Interviewer: The target is a bacterial EVE domain-containing protein.

Target sequence: MACWLFKSEPDEYSIADLQRDKTTVWNGIRNYQARNFLRDEVAVGDEVLFYHSSCKPTAVAGLAKVVRGAYPDPSQFDPSSPYYDAKSKPEAPRWVCVDIAFKAAFKHPVTLDRIKATPALSEMLLVKQGRLSIQPVTEDQSKQVQSLAK

Starting minibinder sequence: SEAERALRRFLDAFFGLIRESLAADRLNEAEGHVRYLEDKARKRGFPPEYAAELRRLRRAVDEAERREAERERRQ

The two are predicted to dock like this:
Amino acid sequence: MACWLFKSEPDEYSIADLQRDKTTVWNGIRNYQARNFLRDEVAVGDEVLFYHSSCKPTAVAGLAKVVRGAYPDPSQFDPSSPYYDAKSKPEAPRWVCVDIAFKAAFKHPVTLDRIKATPALSEMLLVKQGRLSIQPVTEDQSKQVQSLAK
Amino acid sequence: SEAERALRRFLDAFFGLIRESLAADRLNEAEGHVRYLEDKARKRGFPPEYAAELRRLRRAVDEAERREAERERRQ
Repeated sequence: MACWLFKSEPDEYSIADLQRDKTTVWNGIRNYQARNFLRDEVAVGDEVLFYHSSCKPTAVAGLAKVVRGAYPDPSQFDPSSPYYDAKSKPEAPRWVCVDIAFKAAFKHPVTLDRIKATPALSEMLLVKQGRLSIQPVTEDQSKQVQSLAK
Repeated sequence: SEAERALRRFLDAFFGLIRESLAADRLNEAEGHVRYLEDKARKRGFPPEYAAELRRLRRAVDEAERREAERERRQ
């Protein structure tokens, strides 16, 4: 089981929305590094730190679990989607998505400021690469974040 | 109308993708694409013949996934 952090703007899709829906597709990923993580490394059963980005405060708000591995993101083929990509062909799809399921909403979301103030988390890509929306997290980092959320 | 014709072209193409993924036993793709269209249908509505075809494809995907789950259990 690997651990990941996925970023979402809570005004678009929050941990509460995931709790309501139970499962969701994680689509609209259009960064190649993030796409490569989804395509090549994310697997069913992996743990996800659900991160609320572009809000005040930004924070890890909960946990999810990967329940369906990478498949072509259908939004890339839909001209009415904001994620449409006219250059992507069905026989060689450029973009992938996965499905995740709700696991927990944190009673105490773990803010970015708190993460930066925690020495054990100083090497998280969240601290080092602010624009990467799919990123690996070590098992120890995940455990530390979850401990802070209690 | 032009919007209705565009929708029909889109649905014809997308149904083709779903049928192809089923024929190739790419079940994650088939499920994801059927679910994408089901969500779109709830939000916008589809012409009755397209709604009926989507229901048939949902049943086909469900049956394919059931058979796959049985094969994995027997291994």

Designer: Every structure and binding outcome here is a computational prediction, not a measurement.

Interviewer: Is binding to the target preserved, improved or reduced following the binder mutation F10M?

Designer: Improved, by prediction. Phe10, on the binder's first helix, rests against the target's Asp78 and Pro79, which methionine only grazes. Binder Phe14 gains a contact with Asp78, while binder His33 loses its hydrogen bond to the backbone of target Pro72. Removing the rigid ring may let neighbouring Phe14 settle more closely. This candidate becomes the parent.

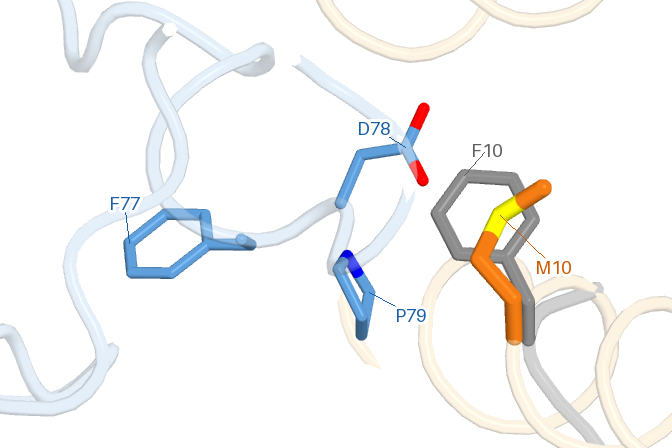
F10M, with the old side chain in gray, the new one in orange, and target Phe77, Asp78 and Pro79 in blue. The close-ups each come from a single predicted structure, whose polar contacts are dashed; the text goes by what most predictions agree on, which may be fewer bonds.

Interviewer: How would you characterise the binding outcome of L27E?

Designer: Impaired binding is predicted. Leu27, on the second helix, just brushes target Arg68. Glutamate finds no stable partner despite its complementary charge, and binder Asn28 loses its packing against target Tyr71, so the cost may be indirect. The parent keeps Leu27.

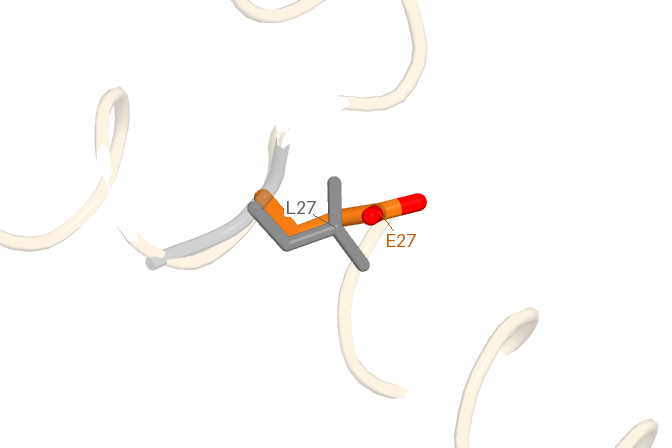
L27E on the binder, with no target residue near enough to be drawn.

Interviewer: Does F14Y damage the interface?

Designer: Yes, predicted binding suffers badly. Phe14, on the first helix, lies against target Pro74, Phe77 and Asp78. With tyrosine there is no reliable bound arrangement, so there are no new contacts to inspect. The only addition is a hydroxyl, which perhaps lacks room or a hydrogen-bond partner in this largely nonpolar spot. Phe14 stays.

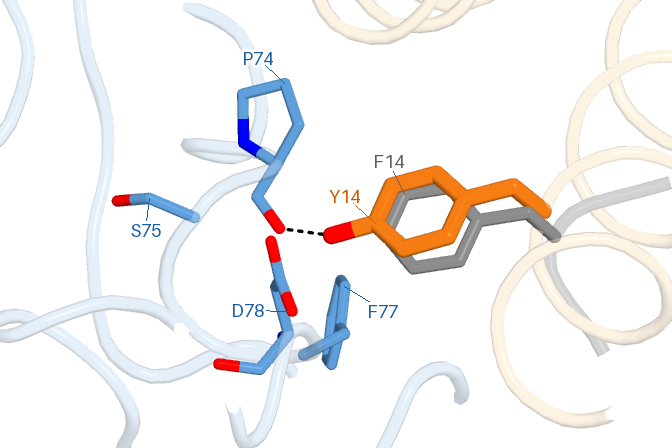
F14Y beside target Pro74, Ser75, Phe77 and Asp78.

Interviewer: Does binding get worse or better with M10H?

Designer: Much worse, the prediction says. Histidine presses against target Asp78 and Pro79, much as the original phenylalanine does, where methionine makes only glancing contact. More contact is not necessarily better: a rigid ring may fit poorly here, and a polar one is also costly to pull out of water. Met10 is retained.

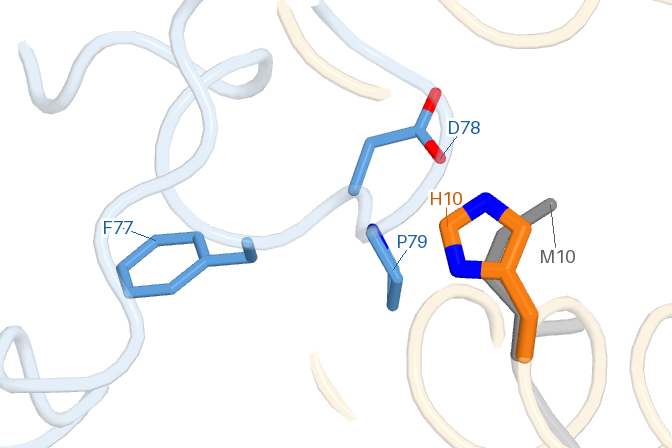
M10H near target Phe77, Asp78 and Pro79.

Interviewer: Is binding preserved in the L17M candidate?

Designer: Preserved and improved, as modelled. Both side chains reach from the first helix to target Phe77 and Pro90, so the contacts alone don't explain the gain. Unbranched, flexible methionine may mould itself to those two rings better than leucine. The parent now carries F10M+L17M.

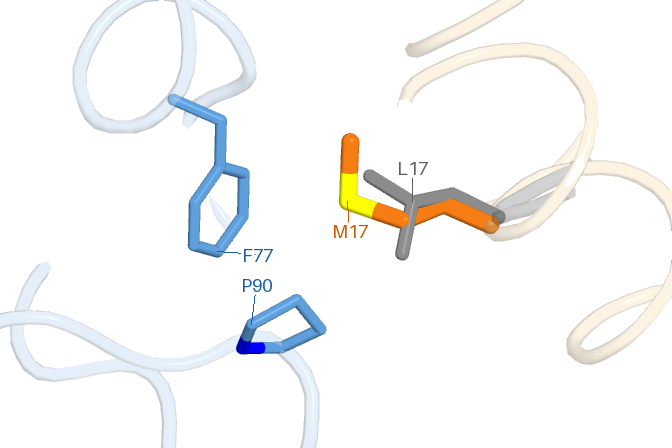
L17M with target Phe77 and Pro90.

Interviewer: On this new parent, does F14Y preserve, improve or reduce binding?

Designer: It again sharply reduces predicted binding. Phe14 still sits against target Pro74, Phe77 and Asp78, and the tyrosine candidate still cannot be placed with confidence. Having methionine one helical turn away apparently does nothing to accommodate the hydroxyl. The mutation is dropped.

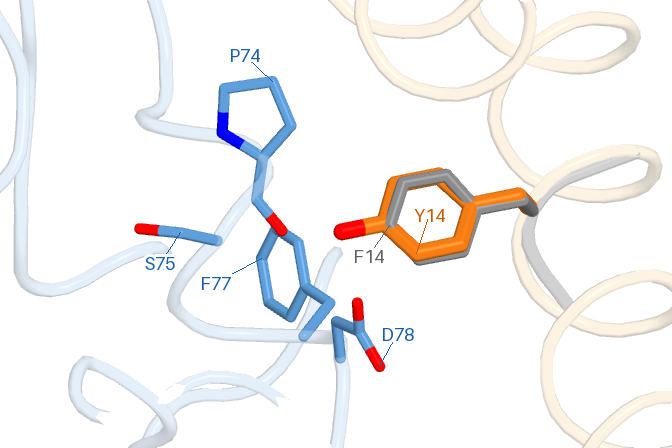
F14Y laid onto the earlier design's pose, with target Pro74, Ser75, Phe77 and Asp78.

Interviewer: Characterise the binding outcome of E65L.

Designer: Essentially unchanged binding is expected. Glu65, on the third helix, forms a salt bridge with target Arg68, whereas leucine makes no lasting target contact. That bridge seems to contribute little, as is common when water competes for both charges. With no gain, the parent keeps Glu65.

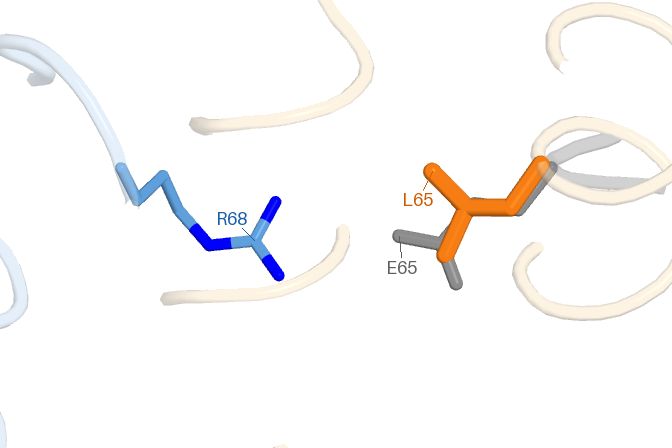
E65L with target Arg68.

Interviewer: Can you tell me whether E29Y+Y36T damages the interface?

Designer: Yes, binding is predicted to suffer severely. Both positions are on the second helix. Glu29 leans on target Pro72, while Tyr36 covers target Pro74, Ser75 and Asp78 and hydrogen-bonds to that aspartate. The candidate has no convincing docked position. Threonine is probably too short to replace the tyrosine, but the two mutations' effects cannot be separated. Neither is kept.

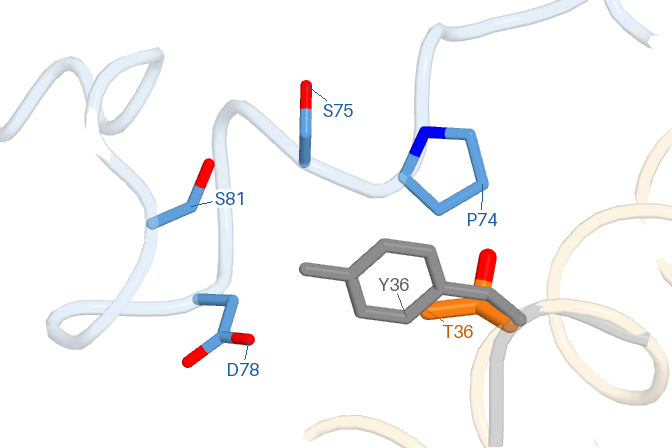
Y36T laid onto the earlier design's pose, with target Pro74, Ser75, Asp78 and Ser81.

Interviewer: Is binding worse or better with F14K+E65Q?

Designer: Far worse, according to the prediction. The pair removes both the ring lying against target Pro74, Phe77 and Asp78 and the charge paired with target Arg68, and no dependable complex emerges. Since position 65 tolerates leucine, the likelier cause is putting charged lysine into a hydrophobic contact. The parent is unchanged.

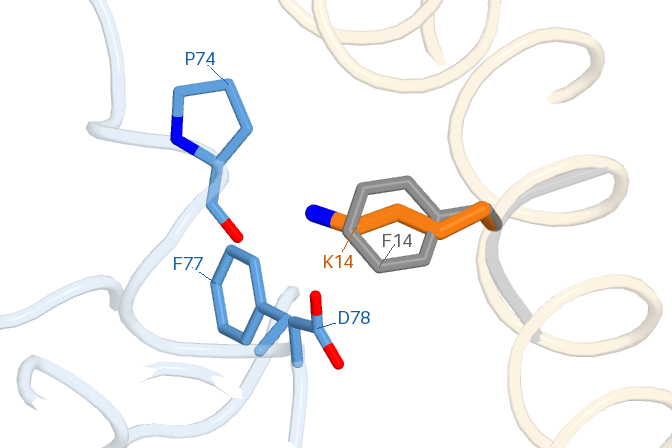
F14K laid onto the earlier design's pose, with target Pro74, Phe77 and Asp78.

Interviewer: Is binding preserved with E31L+H33Y?

Designer: Preserved and improved, in the computed complex. On the second helix, Glu31 lies against target Arg68, which leucine hardly reaches. His33 contacts target Pro74, and tyrosine keeps that contact while extending to target Phe77. Broader aromatic coverage of this patch is a plausible reason, though neither mutation can be credited alone. Both join the parent.

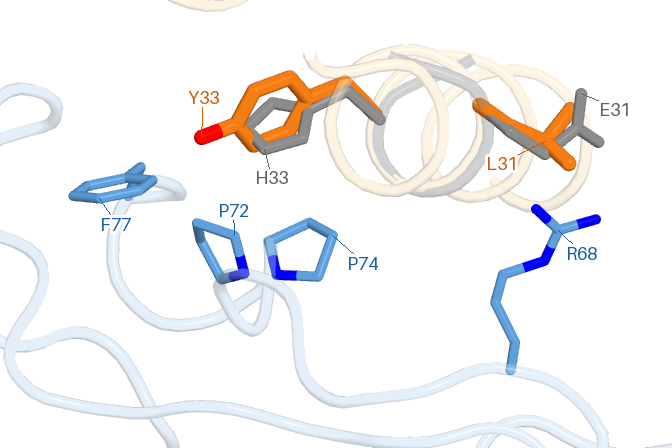
E31L+H33Y with target Arg68, Pro72, Pro74 and Phe77.

Interviewer: Is binding preserved, improved or reduced following R35F?

Designer: Reduced, by prediction. Arg35, on the second helix, hydrogen-bonds to target Tyr71 and forms a salt bridge with target Asp99, although it sits near the like charge of target Arg68. Phenylalanine removes that repulsion but gives up both polar interactions and only skims Arg68. Those interactions seem to outweigh the repulsion, and Arg35 stays.

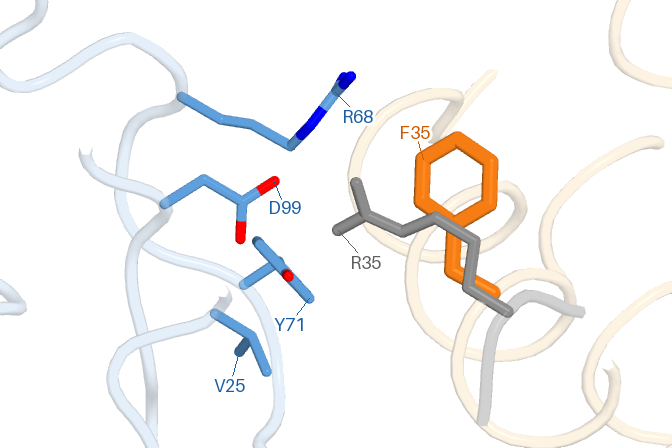
R35F among target Val25, Arg68, Tyr71 and Asp99.

Interviewer: What is the binding outcome of Y36D?

Designer: Greatly impaired binding is predicted. Without the ring spanning target Pro74, Ser75 and Asp78, or the hydroxyl bonded to Asp78, the binder finds no well-defined position. Aspartate would also bring a negative charge close to that acidic residue. This single mutation shows that Tyr36 matters in its own right, and the parent keeps the tyrosine.

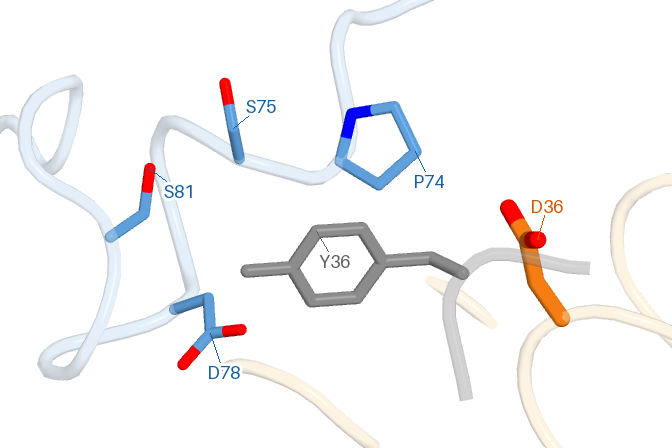
Y36D beside target Pro74, Ser75, Asp78 and Ser81.

Interviewer: Does F14D damage the interface?

Designer: Yes, modelled binding suffers heavily. The packing of Phe14 against target Pro74, Phe77 and Asp78 gives way to a complex too uncertain to interpret. Short, charged aspartate presumably cannot cover the nonpolar surface, and Asp78 may repel it. The candidate is set aside.

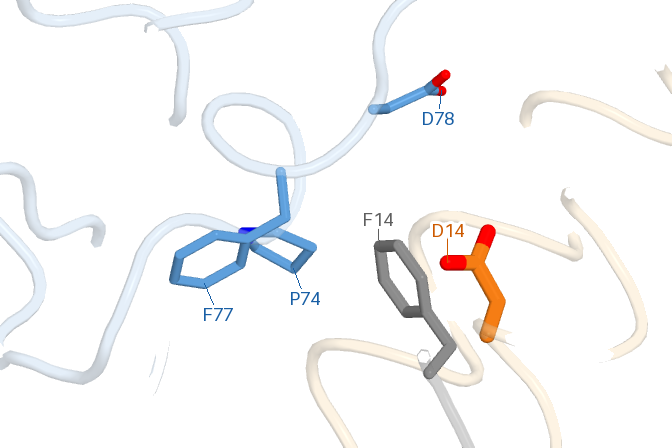
F14D with target Pro74, Phe77 and Asp78.

Interviewer: Does binding get worse or better with M10V+F14H?

Designer: It is expected to get much worse. Valine keeps the contact with target Asp78 that Met10 makes in the current parent. His14 still meets target Phe77 and adds a hydrogen bond to the backbone of target Pro74, but loses phenylalanine's packing against Pro74 and Asp78. The new bond may be poor compensation for that snug fit. The pair is not carried forward.

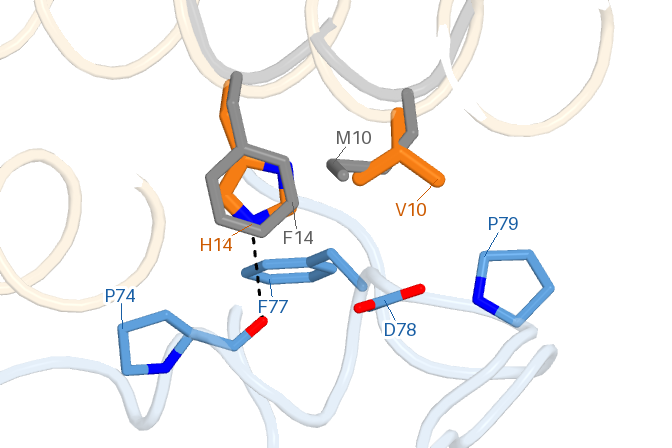
M10V+F14H with target Pro74, Phe77, Asp78 and Pro79.

Interviewer: Is binding preserved with M10V alone?

Designer: Yes, predicted binding is essentially preserved. Valine rests on target Pro79 where methionine rests on target Asp78, so either nonaromatic, hydrophobic side chain seems to serve. This also points to F14H as the main source of the previous candidate's loss. The parent keeps Met10.

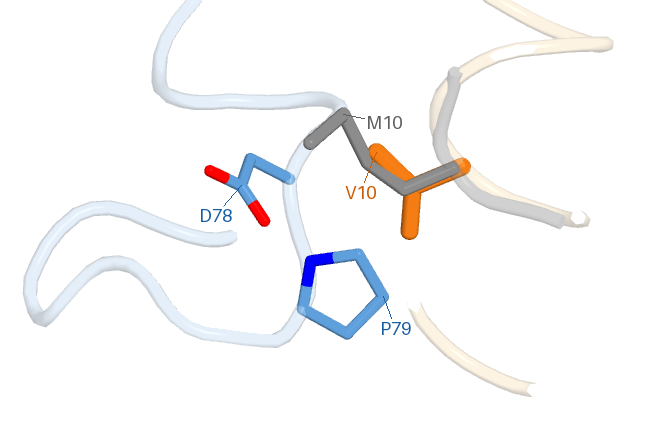
M10V near target Asp78 and Pro79.

Interviewer: Does Y33D preserve, improve or reduce binding?

Designer: It strongly reduces computed binding. Tyr33 lies across target Pro74 and Phe77, while aspartate scarcely reaches the proline and loses the phenylalanine altogether. That probably leaves nonpolar surface uncovered, with an unpartnered charge beside it. Tyr33 remains.

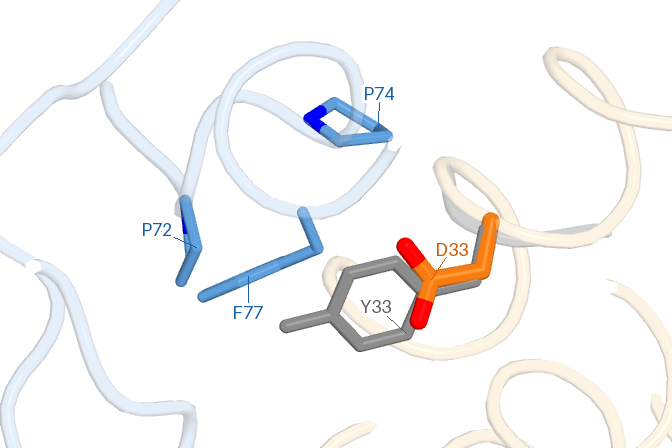
Y33D with target Pro72, Pro74 and Phe77.

Interviewer: How would you characterise the outcome of Y33W?

Designer: Impaired binding, as predicted against the parent. Tryptophan keeps tyrosine's contacts with target Pro74 and Phe77 and adds target Pro72, so the contacts don't account for the decline. The bulkier ring may sit awkwardly, although it costs less than aspartate does. The parent again keeps Tyr33.

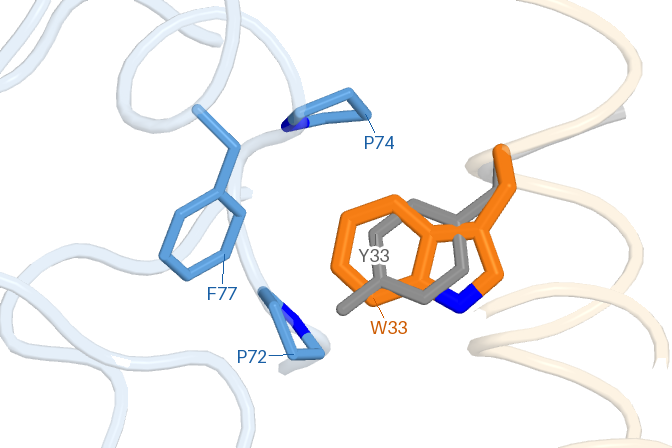
Y33W with target Pro72, Pro74 and Phe77.

Interviewer: Would you say A3E+E65Q damages the interface?

Designer: No, binding is expected to hold. Position 3, on the first helix, makes no consistent target contact as alanine or glutamate. Gln65 trades the salt bridge with target Arg68 for a faint touch, which again suggests that the bridge is dispensable. Neither mutation is adopted.

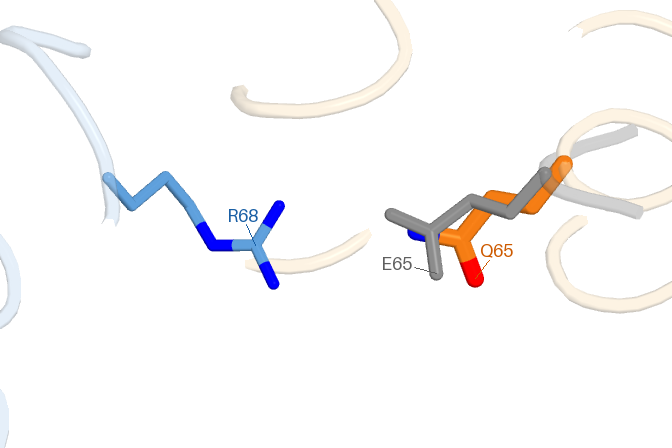
E65Q with target Arg68.

Interviewer: Which design comes out best overall?

Designer: The one carrying F10M+L17M+E31L+H33Y. Its predicted binding is far better than the starting design's, and its interface is modelled with confidence.

Final sequence: SEAERALRRMLDAFFGMIRESLAADRLNEALGYVRYLEDKARKRGFPPEYAAELRRLRRAVDEAERREAERERRQ

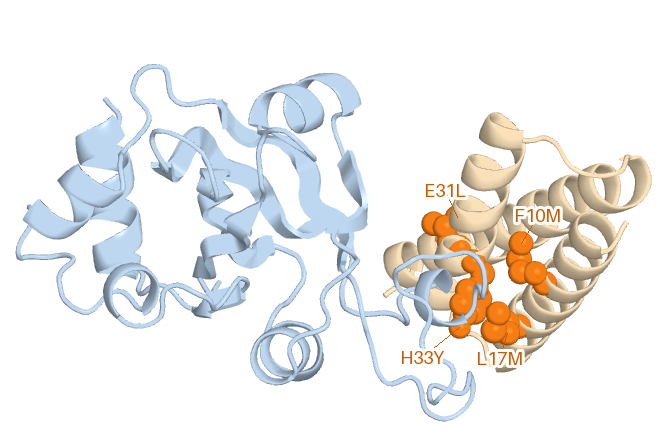
The whole final complex, with the target in pale blue, the binder in pale orange and the side chains that differ from the start as orange spheres.

Interviewer: What does this target want from a binder?

Designer: The predictions favor closely fitted aromatic rings over the target's Pro74, Phe77 and Asp78. On the binder, that means phenylalanine at 14, where even an added hydroxyl is very costly, and tyrosine at 36, which both packs and hydrogen-bonds to Asp78. At 33, tyrosine does better than tryptophan or aspartate. Beside these rings, they favor methionine at 17, against target Phe77 and Pro90, and methionine or valine at 10.

Among polar contacts, they favor keeping binder Arg35 for target Tyr71 and Asp99. Binder Asn28 hydrogen-bonds to target Arg68, and binder Lys40 engages target Asp78 and Ser80, though no candidate tests either directly. Binder position 65 tolerates losing its salt bridge.

The changes to avoid in the binder, by prediction, are polar or charged replacements at 14, aspartate at 33 or 36, phenylalanine or especially histidine at 10, and glutamate at 27. At this site, a side chain's shape and polarity appear to matter more than how many target residues it touches.